User: The target is heme oxygenase from Marivivens niveibacter, or possibly one domain of it, and the binder is a 73-residue minibinder.

Target: MFDPFLNDPDSNLGWYLAAQRAGLSALFRDQKPEQALCAELVPDLIDRLDHDLQQMGRRSYAVVTPGPIDPVACDYLVLGSRLGTEVIRRKLFASAERKTVPSYFQTVSDTNLWREHCAILDQIDPTTARARTIIKDVRRGFRIFETAAQSQQD

Starting binder: MFEEFKEQMREIIRSSPSPPWFPINFEEELENVENFDDLLEFLAAYWWFGPGFSPDAEQFFLFIQEILRAKKQ

Computed backbone of the complex, before any changes:
């Protein structure tokens, strides 16, 4: 869904950051924060996105949420996205000559959350109703970000 | 076992080849992965940002679990 940014970063950075802010906000609007590994990370990421968007003079527009998402599915989406964001940072923003790496791409200090998430996934029997709910909610979460990407194209 | 998972991932990447101007060569990134923990991290990044890739949440969930079981062996 974000291929346009990766194919043309200079033209699509503002769109990408606006979509990420809208998607993260919608994903967590109905969450019980104490149940997700990423609960403290997401407010920090939103603060970084708000800073970056302000520096660019760009708005992010709220998107409609489909209701609550399982906390494990939220962790899957957010923590996986951070690992991908680090790959993007290394490839697009590695040079020290880039004075203004967006704060959204800067490294966060918690490197173990993905491994903790994987340990949680390991304990979940894939034949259970809980596993089916997590899988469904990962799909719902990706659709939230697709909606956000479509809605920010101005 | 590790090399078999790496080969499965290589096939997935090759099924959605990146254009030459794409800034991330995921096939090249995969070849630098040398252990199960780094493979799990690579998978997360690819599932989100693989060029033209359409993620299947069930397949990814099961693939992570297969890797985790192999890691315990």
């Amino acid at each position: 869904m974000f291929d346009p940014f990766l194919n043309d970063p200079d033209s699509n950075l503002g769109w990408y950051l606006a979509a990420q802010r809208a998607g993260l906000s919608a994903l967590f609007r109905d969450q019980k924060p104490e149940q997700a590994l990423c609960a403290e990370l997401v407010p920090d990421l939103i603060d970084r996105l708000d800073h970056d968007l302000q520096q660019m003079g760009r708005r992010s527009y709220a998107v409609v949420t489909p209701g609550p998402i399982d906390p494990v599915a939220c962790d899957y989406l957010v923590l996986g996205s951070r690992l991908g964001t680090e790959v993007i940072r290394r490839k697009l923003f590695a040079s020290a000559e880039r004075k203004t790496v967006p704060s959204y791409f800067q490294t966060v200090s918690d490197t173990n959350l993905w491994r903790e998430h994987c340990a949680i996934l390991d304990q979940i029997d894939p034949t259970t109703a809980r596993a089916r709910t997590i899988i469904k909610d990962v799909r719902r979460g990706f659709r939230i970000f697709e909606t956000a990407a479509q809605s920010q194209q101005d | 076992m590790f090399e078999e998972f790496k080969e499965q991932m290589r096939e997935i990447i090759r099924s959605s080849p990146s254009p030459p101007w794409f800034p991330i060569n995921f096939e090249e990134e995969l070849e630098n992965v040398e252990n199960f923990d780094d493979l799990l991290e690579f998978l997360a990044a690819y599932w989100w940002f693989g060029p033209g890739f359409s993620p299947d949440a069930e397949q990814f969930f099961l693939f992570i679990q297969e890797i985790l079981r192999a890691k315990k062996q």

Where does the binder sit?

Advisor: On a mostly helical surface. Binder helix 3 lies against target L77 to I88 and W114, helix 4 against C118 to R139, and an early loop near L6 and N7. All structures and outcomes here come from computation, with nothing measured in an assay. Mutations are always in the binder, and the partners they touch belong to the target. Each variant is compared with the incumbent, the best design so far.

User: Any predicted binding penalty from S54A+F60Q+I64L? Loop residue S54 has no steady partner; in helix 4, F60 touches target Y76, and I64 touches W114 and L121.

Advisor: None; it's a predicted bonus, and this becomes the incumbent. Q60 hydrogen-bonds to Y76, L64 moves against that ring, and A54 stays free. Serving both tyrosine's polar and greasy sides may help, though no mutation is tested alone.

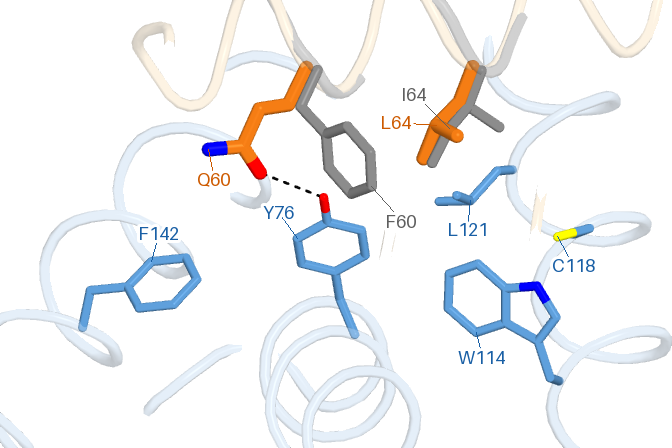
I64L and F60Q near target Y76, W114 and L121, with old side chains gray, new ones orange and target residues blue. Throughout, dashed lines are the polar contacts of just the one model drawn; the text goes by what most predictions agree on, which may be fewer bonds.

User: I'm thinking about F22N+F53S, both in loops. F22 rests on target L6, and F53 has no lasting contact. Worth it?

Advisor: Probably, yes. A gain in binding is predicted, and both carry forward. N22 only grazes L6 and N7, and S53 has no partner. Binder E41 and A45 newly reach W114 and L83, respectively, so the benefit may be indirect.

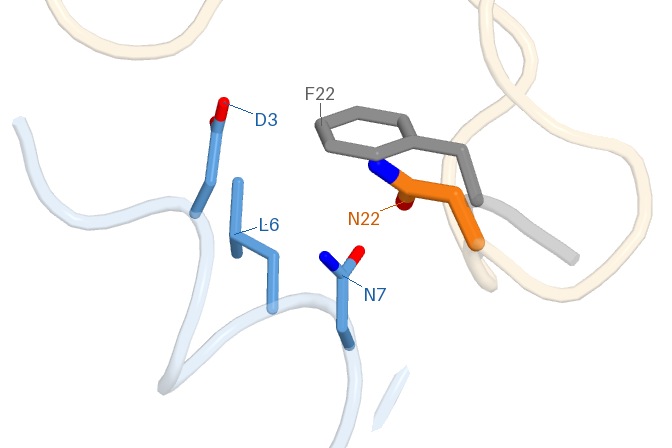
F22N near target D3, L6 and N7.

User: Is A57S+L68K expected to harm binding? In helix 4, A57 meets target V138, and L68 meets C118 and D122.

Advisor: Yes, it's predicted to be very harmful. Neither replacement holds a contact, and the binder shifts. Both spots may need nonpolar packing; lysine forms no salt bridge despite the acidic D122.

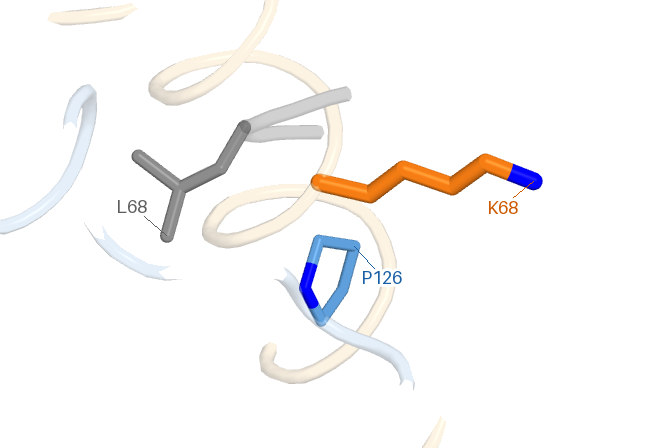
L68K near target P126, with the incumbent overlaid on the variant's pose.

User: Is L40R+A45E+F49L predicted to bind more tightly than the incumbent? In helix 3, L40 brushes target W114, A45 touches L83, and F49 sits against Y16, G84 and I88.

Advisor: No, far less tightly, by prediction. No reliable pose emerges, so contacts can't explain it. Putting charges beside greasy residues and losing a ring are both plausible costs.

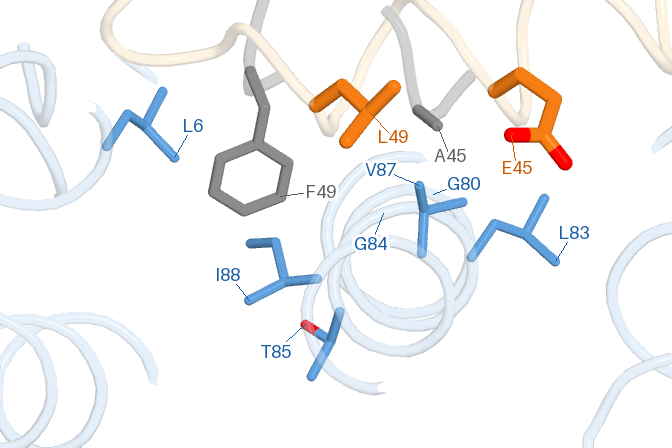
F49L and A45E near target L83, G84 and I88.

User: How does P23D+L40W+F49L affect recognition? Loop residue P23 touches target L92, L40 skims W114, and F49 lies against Y16, G84 and I88.

Advisor: Predicted recognition suffers badly. D23 makes a backbone hydrogen bond with K91, and W40 reaches C118. L49 keeps G84 and I88 and adds L6 and V87, but loses Y16, while binder W48 loses its hydrogen bond to L77. Leucine may fill this hollow less well than a ring.

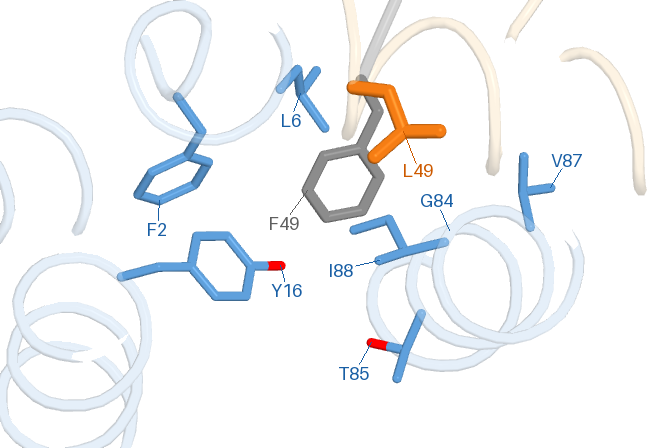
F49L near target L6, Y16, G84, V87 and I88.

User: Gain, loss or no change from F49H+D56S+K72R? F49 touches target Y16, G84 and I88, loop residue D56 pairs with R139, and K72 in helix 4 pairs with D122.

Advisor: A predicted loss. H49 keeps G84 and I88 and hydrogen-bonds to Y16, and R72 retains the salt bridge, but S56 loses R139. That missing charge pair or the more polar ring could be responsible.

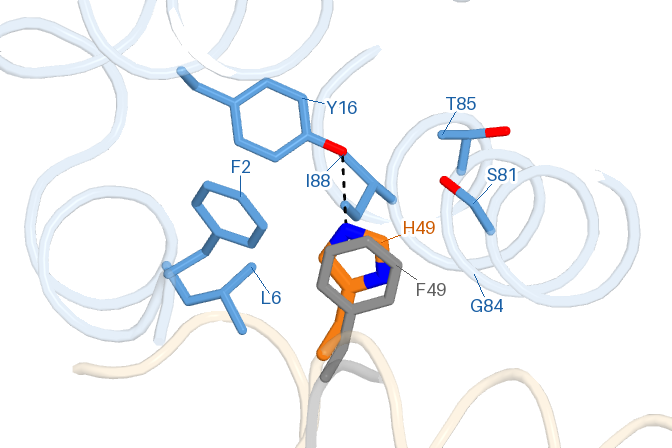
F49H near target Y16, G84 and I88.

User: Any penalty from E29D+L64S+K72R? E29 in helix 2 bridges to target R90 and K91, L64 touches Y76, and K72 pairs with D122.

Advisor: Yes, a large predicted penalty. The shorter D29 reaches only K91, S64 scarcely meets Y76, and R72 keeps D122. Lost reach and lost nonpolar bulk are the likely causes.

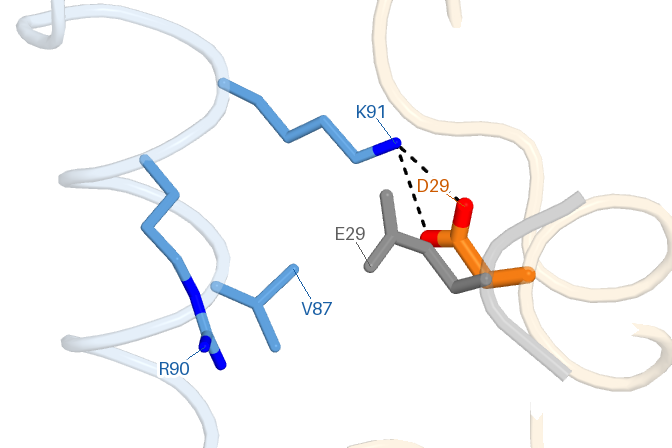
E29D near target V87, R90 and K91.

User: Is N22D+L68D worth trying? N22 grazes target L6 and N7; L68 lies against C118 and D122.

Advisor: Probably not; binding is predicted to fall. D22 has no steady partner. D68 still touches C118 but puts a negative charge beside D122, which probably repels it.

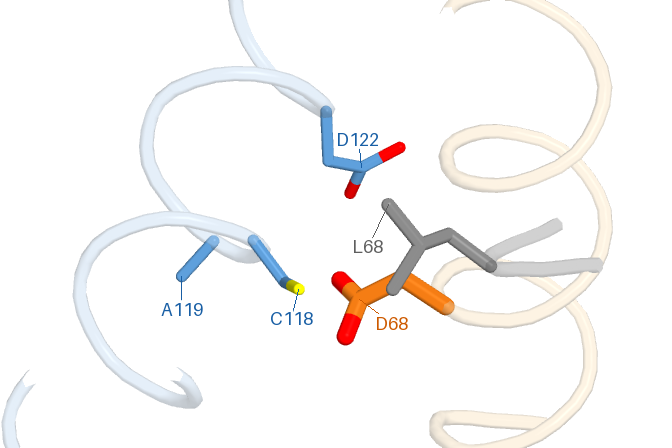
L68D near target C118, A119 and D122.

User: Is W48V+A57V likely to be harmful? W48 in helix 3 touches target M1, F2, L77, G80, S81, F142 and F145, and hydrogen-bonds to L77's backbone. A57 meets V138.

Advisor: Yes, a steep drop is predicted. V48 keeps only S81, having neither the reach nor a side-chain hydrogen-bond donor. V57 adds I135, R139 and F142, which either fails to compensate or crowds the fit.

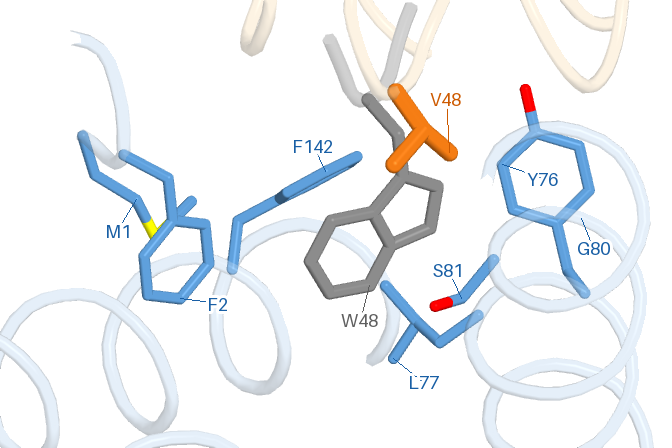
W48V near target L77, G80, S81 and F142.

User: Is D37E+E58I+L64I expected to bind more tightly? D37 in helix 3 brushes target R115; in helix 4, E58 touches I135 and L64 touches Y76.

Advisor: No, it's predicted to bind much less tightly. The binder shifts, E37 meets W114 and C118, I58 loses its partner, and I64 keeps Y76. Isoleucines, branched near the backbone, may suit this helix poorly here, but the culprit is unclear.

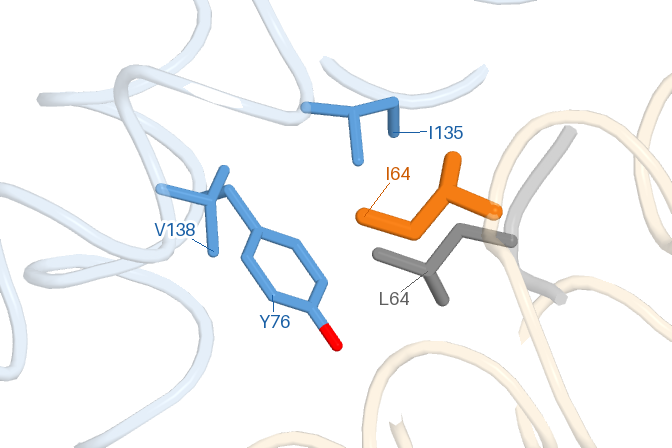
L64I near target Y76, I135 and V138, with the incumbent overlaid on the variant's pose.

User: What does I24V+Q65L do to recognition? Loop residue I24 touches target V87, I88 and K91. Q65 in helix 4 hydrogen-bonds to the backbone of L121 and I124.

Advisor: Recognition suffers greatly in the prediction. V24 trades V87 and I88 for L6. L65 touches L121 but cannot make glutamine's hydrogen bonds, probably leaving those backbone groups unsatisfied.

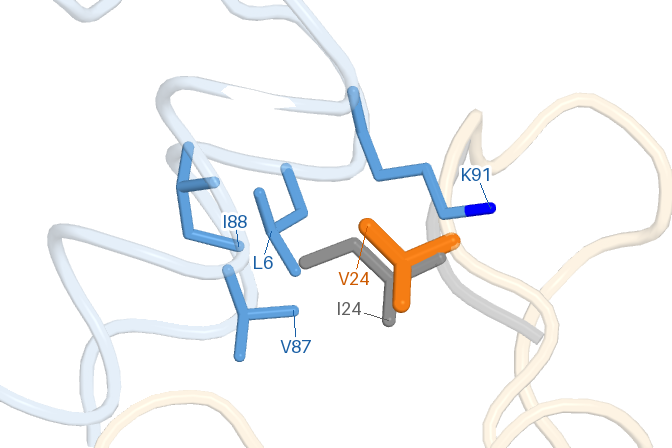
I24V near target L6, V87, I88 and K91.

User: Gain, loss or no change from N22D+A45L+A57G? N22 skims target L6 and N7, A45 touches L83, and A57 touches V138.

Advisor: A large predicted loss, with a shifted pose. D22 only brushes L6, L45 only brushes G84, and G57 loses V138. Leucine may be too bulky there, while glycine removes packing and tends to loosen helices.

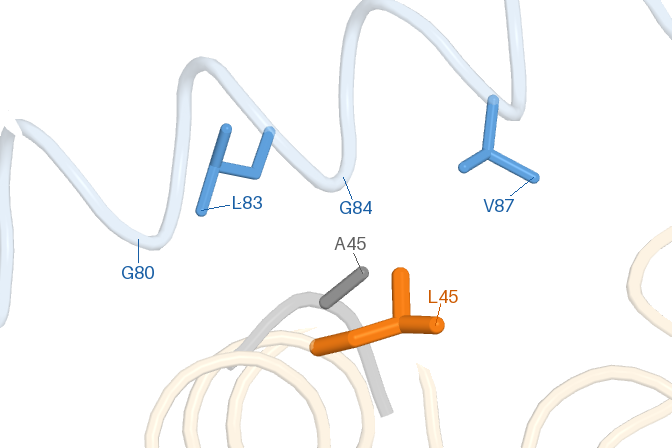
A45L near target G80, L83, G84 and V87.

User: Any penalty from N22F+I24E+L62W? N22 grazes target L6 and N7, I24 touches V87, I88 and K91, and L62 in helix 4 rests on P126.

Advisor: Yes, a heavy one is predicted. The binder moves, and none of the new residues holds a contact. Glutamate plausibly suits the greasy V87 and I88 patch poorly, though the other mutations may contribute.

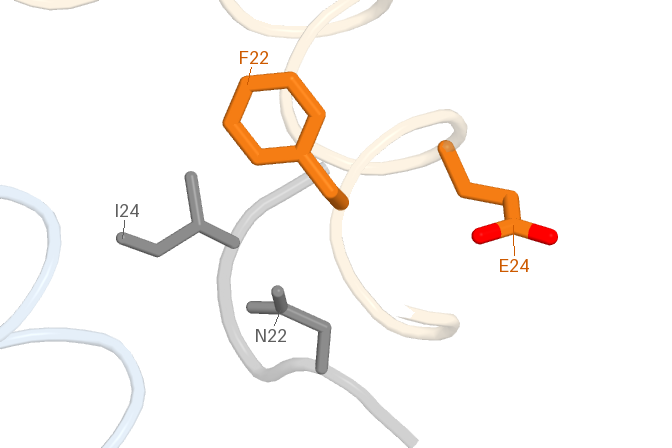
I24E and N22F, with the incumbent overlaid on the variant's pose and no target residues drawn.

User: What about F26W+W47Y+L68I? F26 in helix 2 has no steady partner, W47 in helix 3 brushes target Y76, and L68 meets C118 and D122. Worth it?

Advisor: Probably, yes. Binding is predicted to improve, making this the incumbent. W26 reaches V87, while Y47 and I68 keep their predecessors' contacts. Binder E29 also gains V87, and binder R69 pairs with D122. Better cover of V87 may help, though the credit can't be divided.

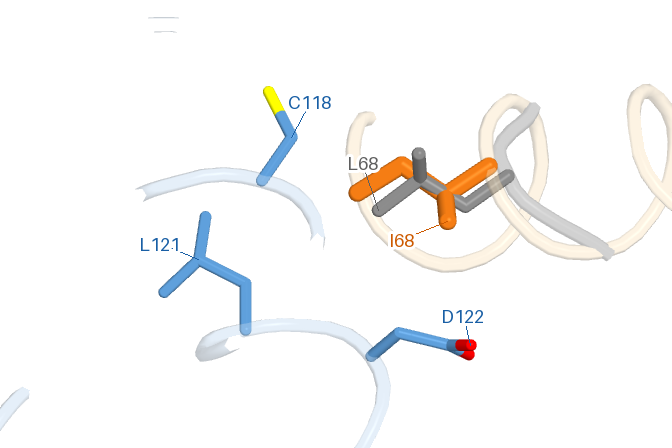
L68I near target C118, L121 and D122.

User: Is E41L+G52E+A57G likely to be harmful? E41 in helix 3 touches target L83 and W114, loop residue G52 skims D3, and A57 meets V138.

Advisor: Yes, severely so in the prediction, and the pose changes. L41 keeps both partners, but E52 brings its charge close to D3 despite a backbone hydrogen bond, and G57 loses V138. Repulsion and lost packing are plausible causes.

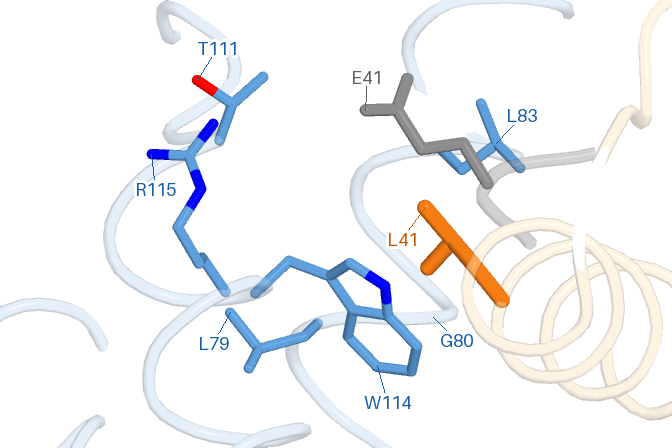
E41L near target L83, W114 and R115.

User: Is W21T+W48Q+K72R predicted to bind more tightly? Loop residue W21 touches target N7, W48 spans the pocket around G80 and hydrogen-bonds to L77, and K72 pairs with D122.

Advisor: No, about as tightly, by prediction, so the incumbent stays. T21 keeps N7 and R72 keeps D122, although binder R69 loses its bridge. Q48 retains G80, S81, F142 and the L77 hydrogen bond. Set beside valine, this suggests that reach and a donor matter more than the full ring.

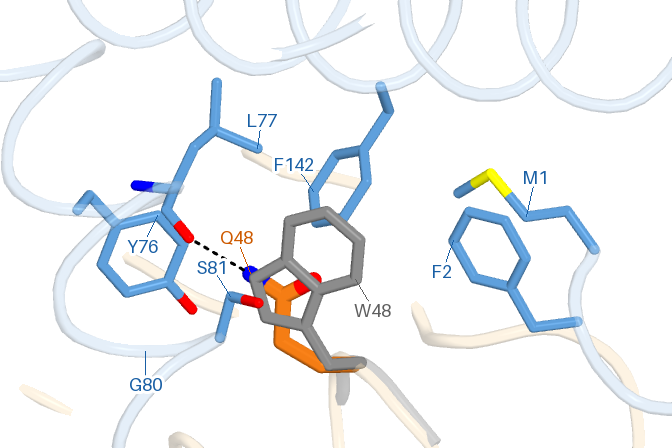
W48Q near target L77, G80, S81 and F142.

User: How does S18N+W21T+K72R affect recognition? Loop residue S18 has no steady partner, W21 touches target N7, and K72 pairs with D122.

Advisor: Predicted recognition looks essentially the same, and nothing carries forward. N18 stays free, T21 hydrogen-bonds to N7, and R72 holds D122 while R69 again lets go. These peripheral positions seem tolerant.

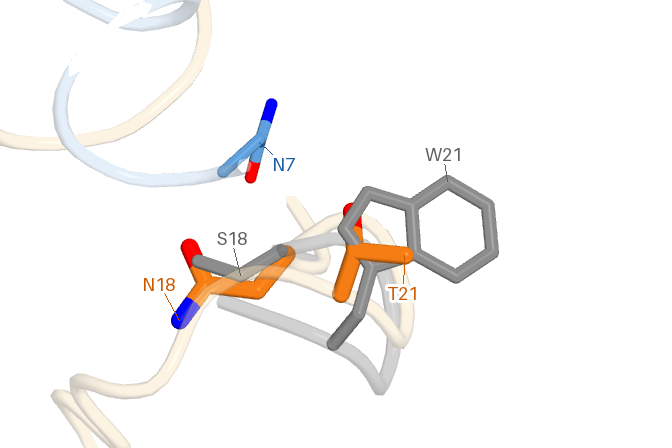
W21T and S18N near target N7.

User: Gain, loss or no change from F49K+R69S? F49 touches target L6, Y16, G84 and I88; R69 in helix 4 pairs with D122.

Advisor: A large predicted loss. K49 hydrogen-bonds to Y16 and keeps G84 and I88, but loses L6; S69 has no partner. R69's bridge disappears in other variants without evident cost, so a charge in the greasy hollow is the likelier cause.

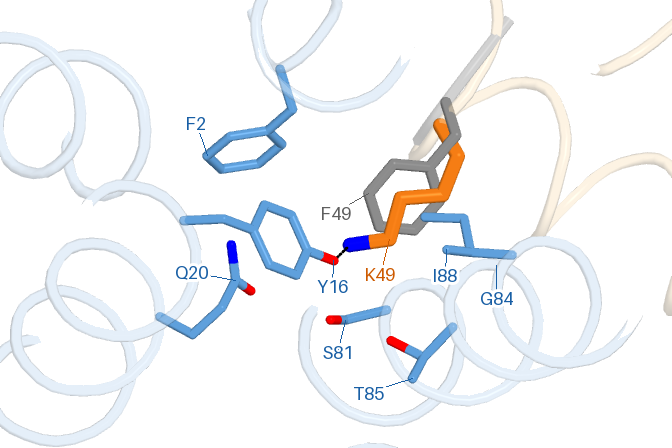
F49K near target Y16, G84 and I88.

User: Which design is best overall?

Advisor: The incumbent carrying F22N+F26W+W47Y+F53S+S54A+F60Q+I64L+L68I. It is predicted to bind far better than the start, with a confidently modelled interface.

Final binder: MFEEFKEQMREIIRSSPSPPWNPINWEEELENVENFDDLLEFLAAYYWFGPGSAPDAEQQFLFLQEIIRAKKQ

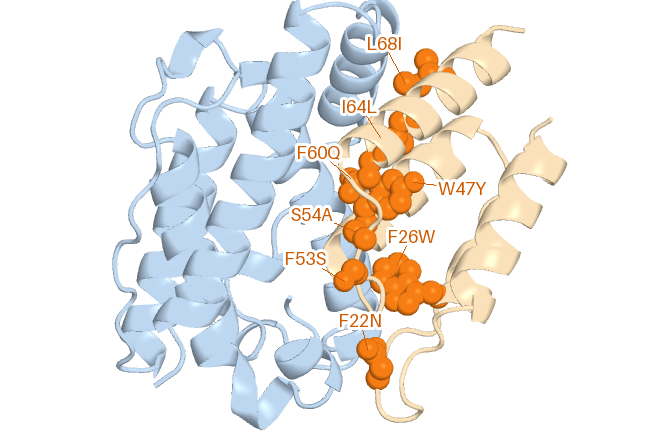
The whole final complex, with the target pale blue, the binder pale orange and side chains that differ from the start as orange spheres.

User: What does this target want from a binder?

Advisor: Mutations come in groups, so each preference is an inference. In helix 3, the predictions favor phenylalanine at binder position 49, against target Y16, G84 and I88, and a long hydrogen-bond donor at 48, tryptophan or glutamine, reaching L77's backbone.

In helix 4, they favor alanine at 57 against V138, Q60 and L64 around Y76, Q65 for the backbone of L121 and I124, and a nonpolar residue at 68 by C118. Binder I24 and W26 cover target V87. Complementary charges line the edges: E29 for R90 and K91, D56 for R139, and lysine or arginine at 72 for D122.

They disfavor charges at 24, 49 and 68, acids beside target D3 or D122, larger residues at 45, any tested replacement of A57, and shorter side chains that give up a hydrogen bond or salt bridge at 29 or 48.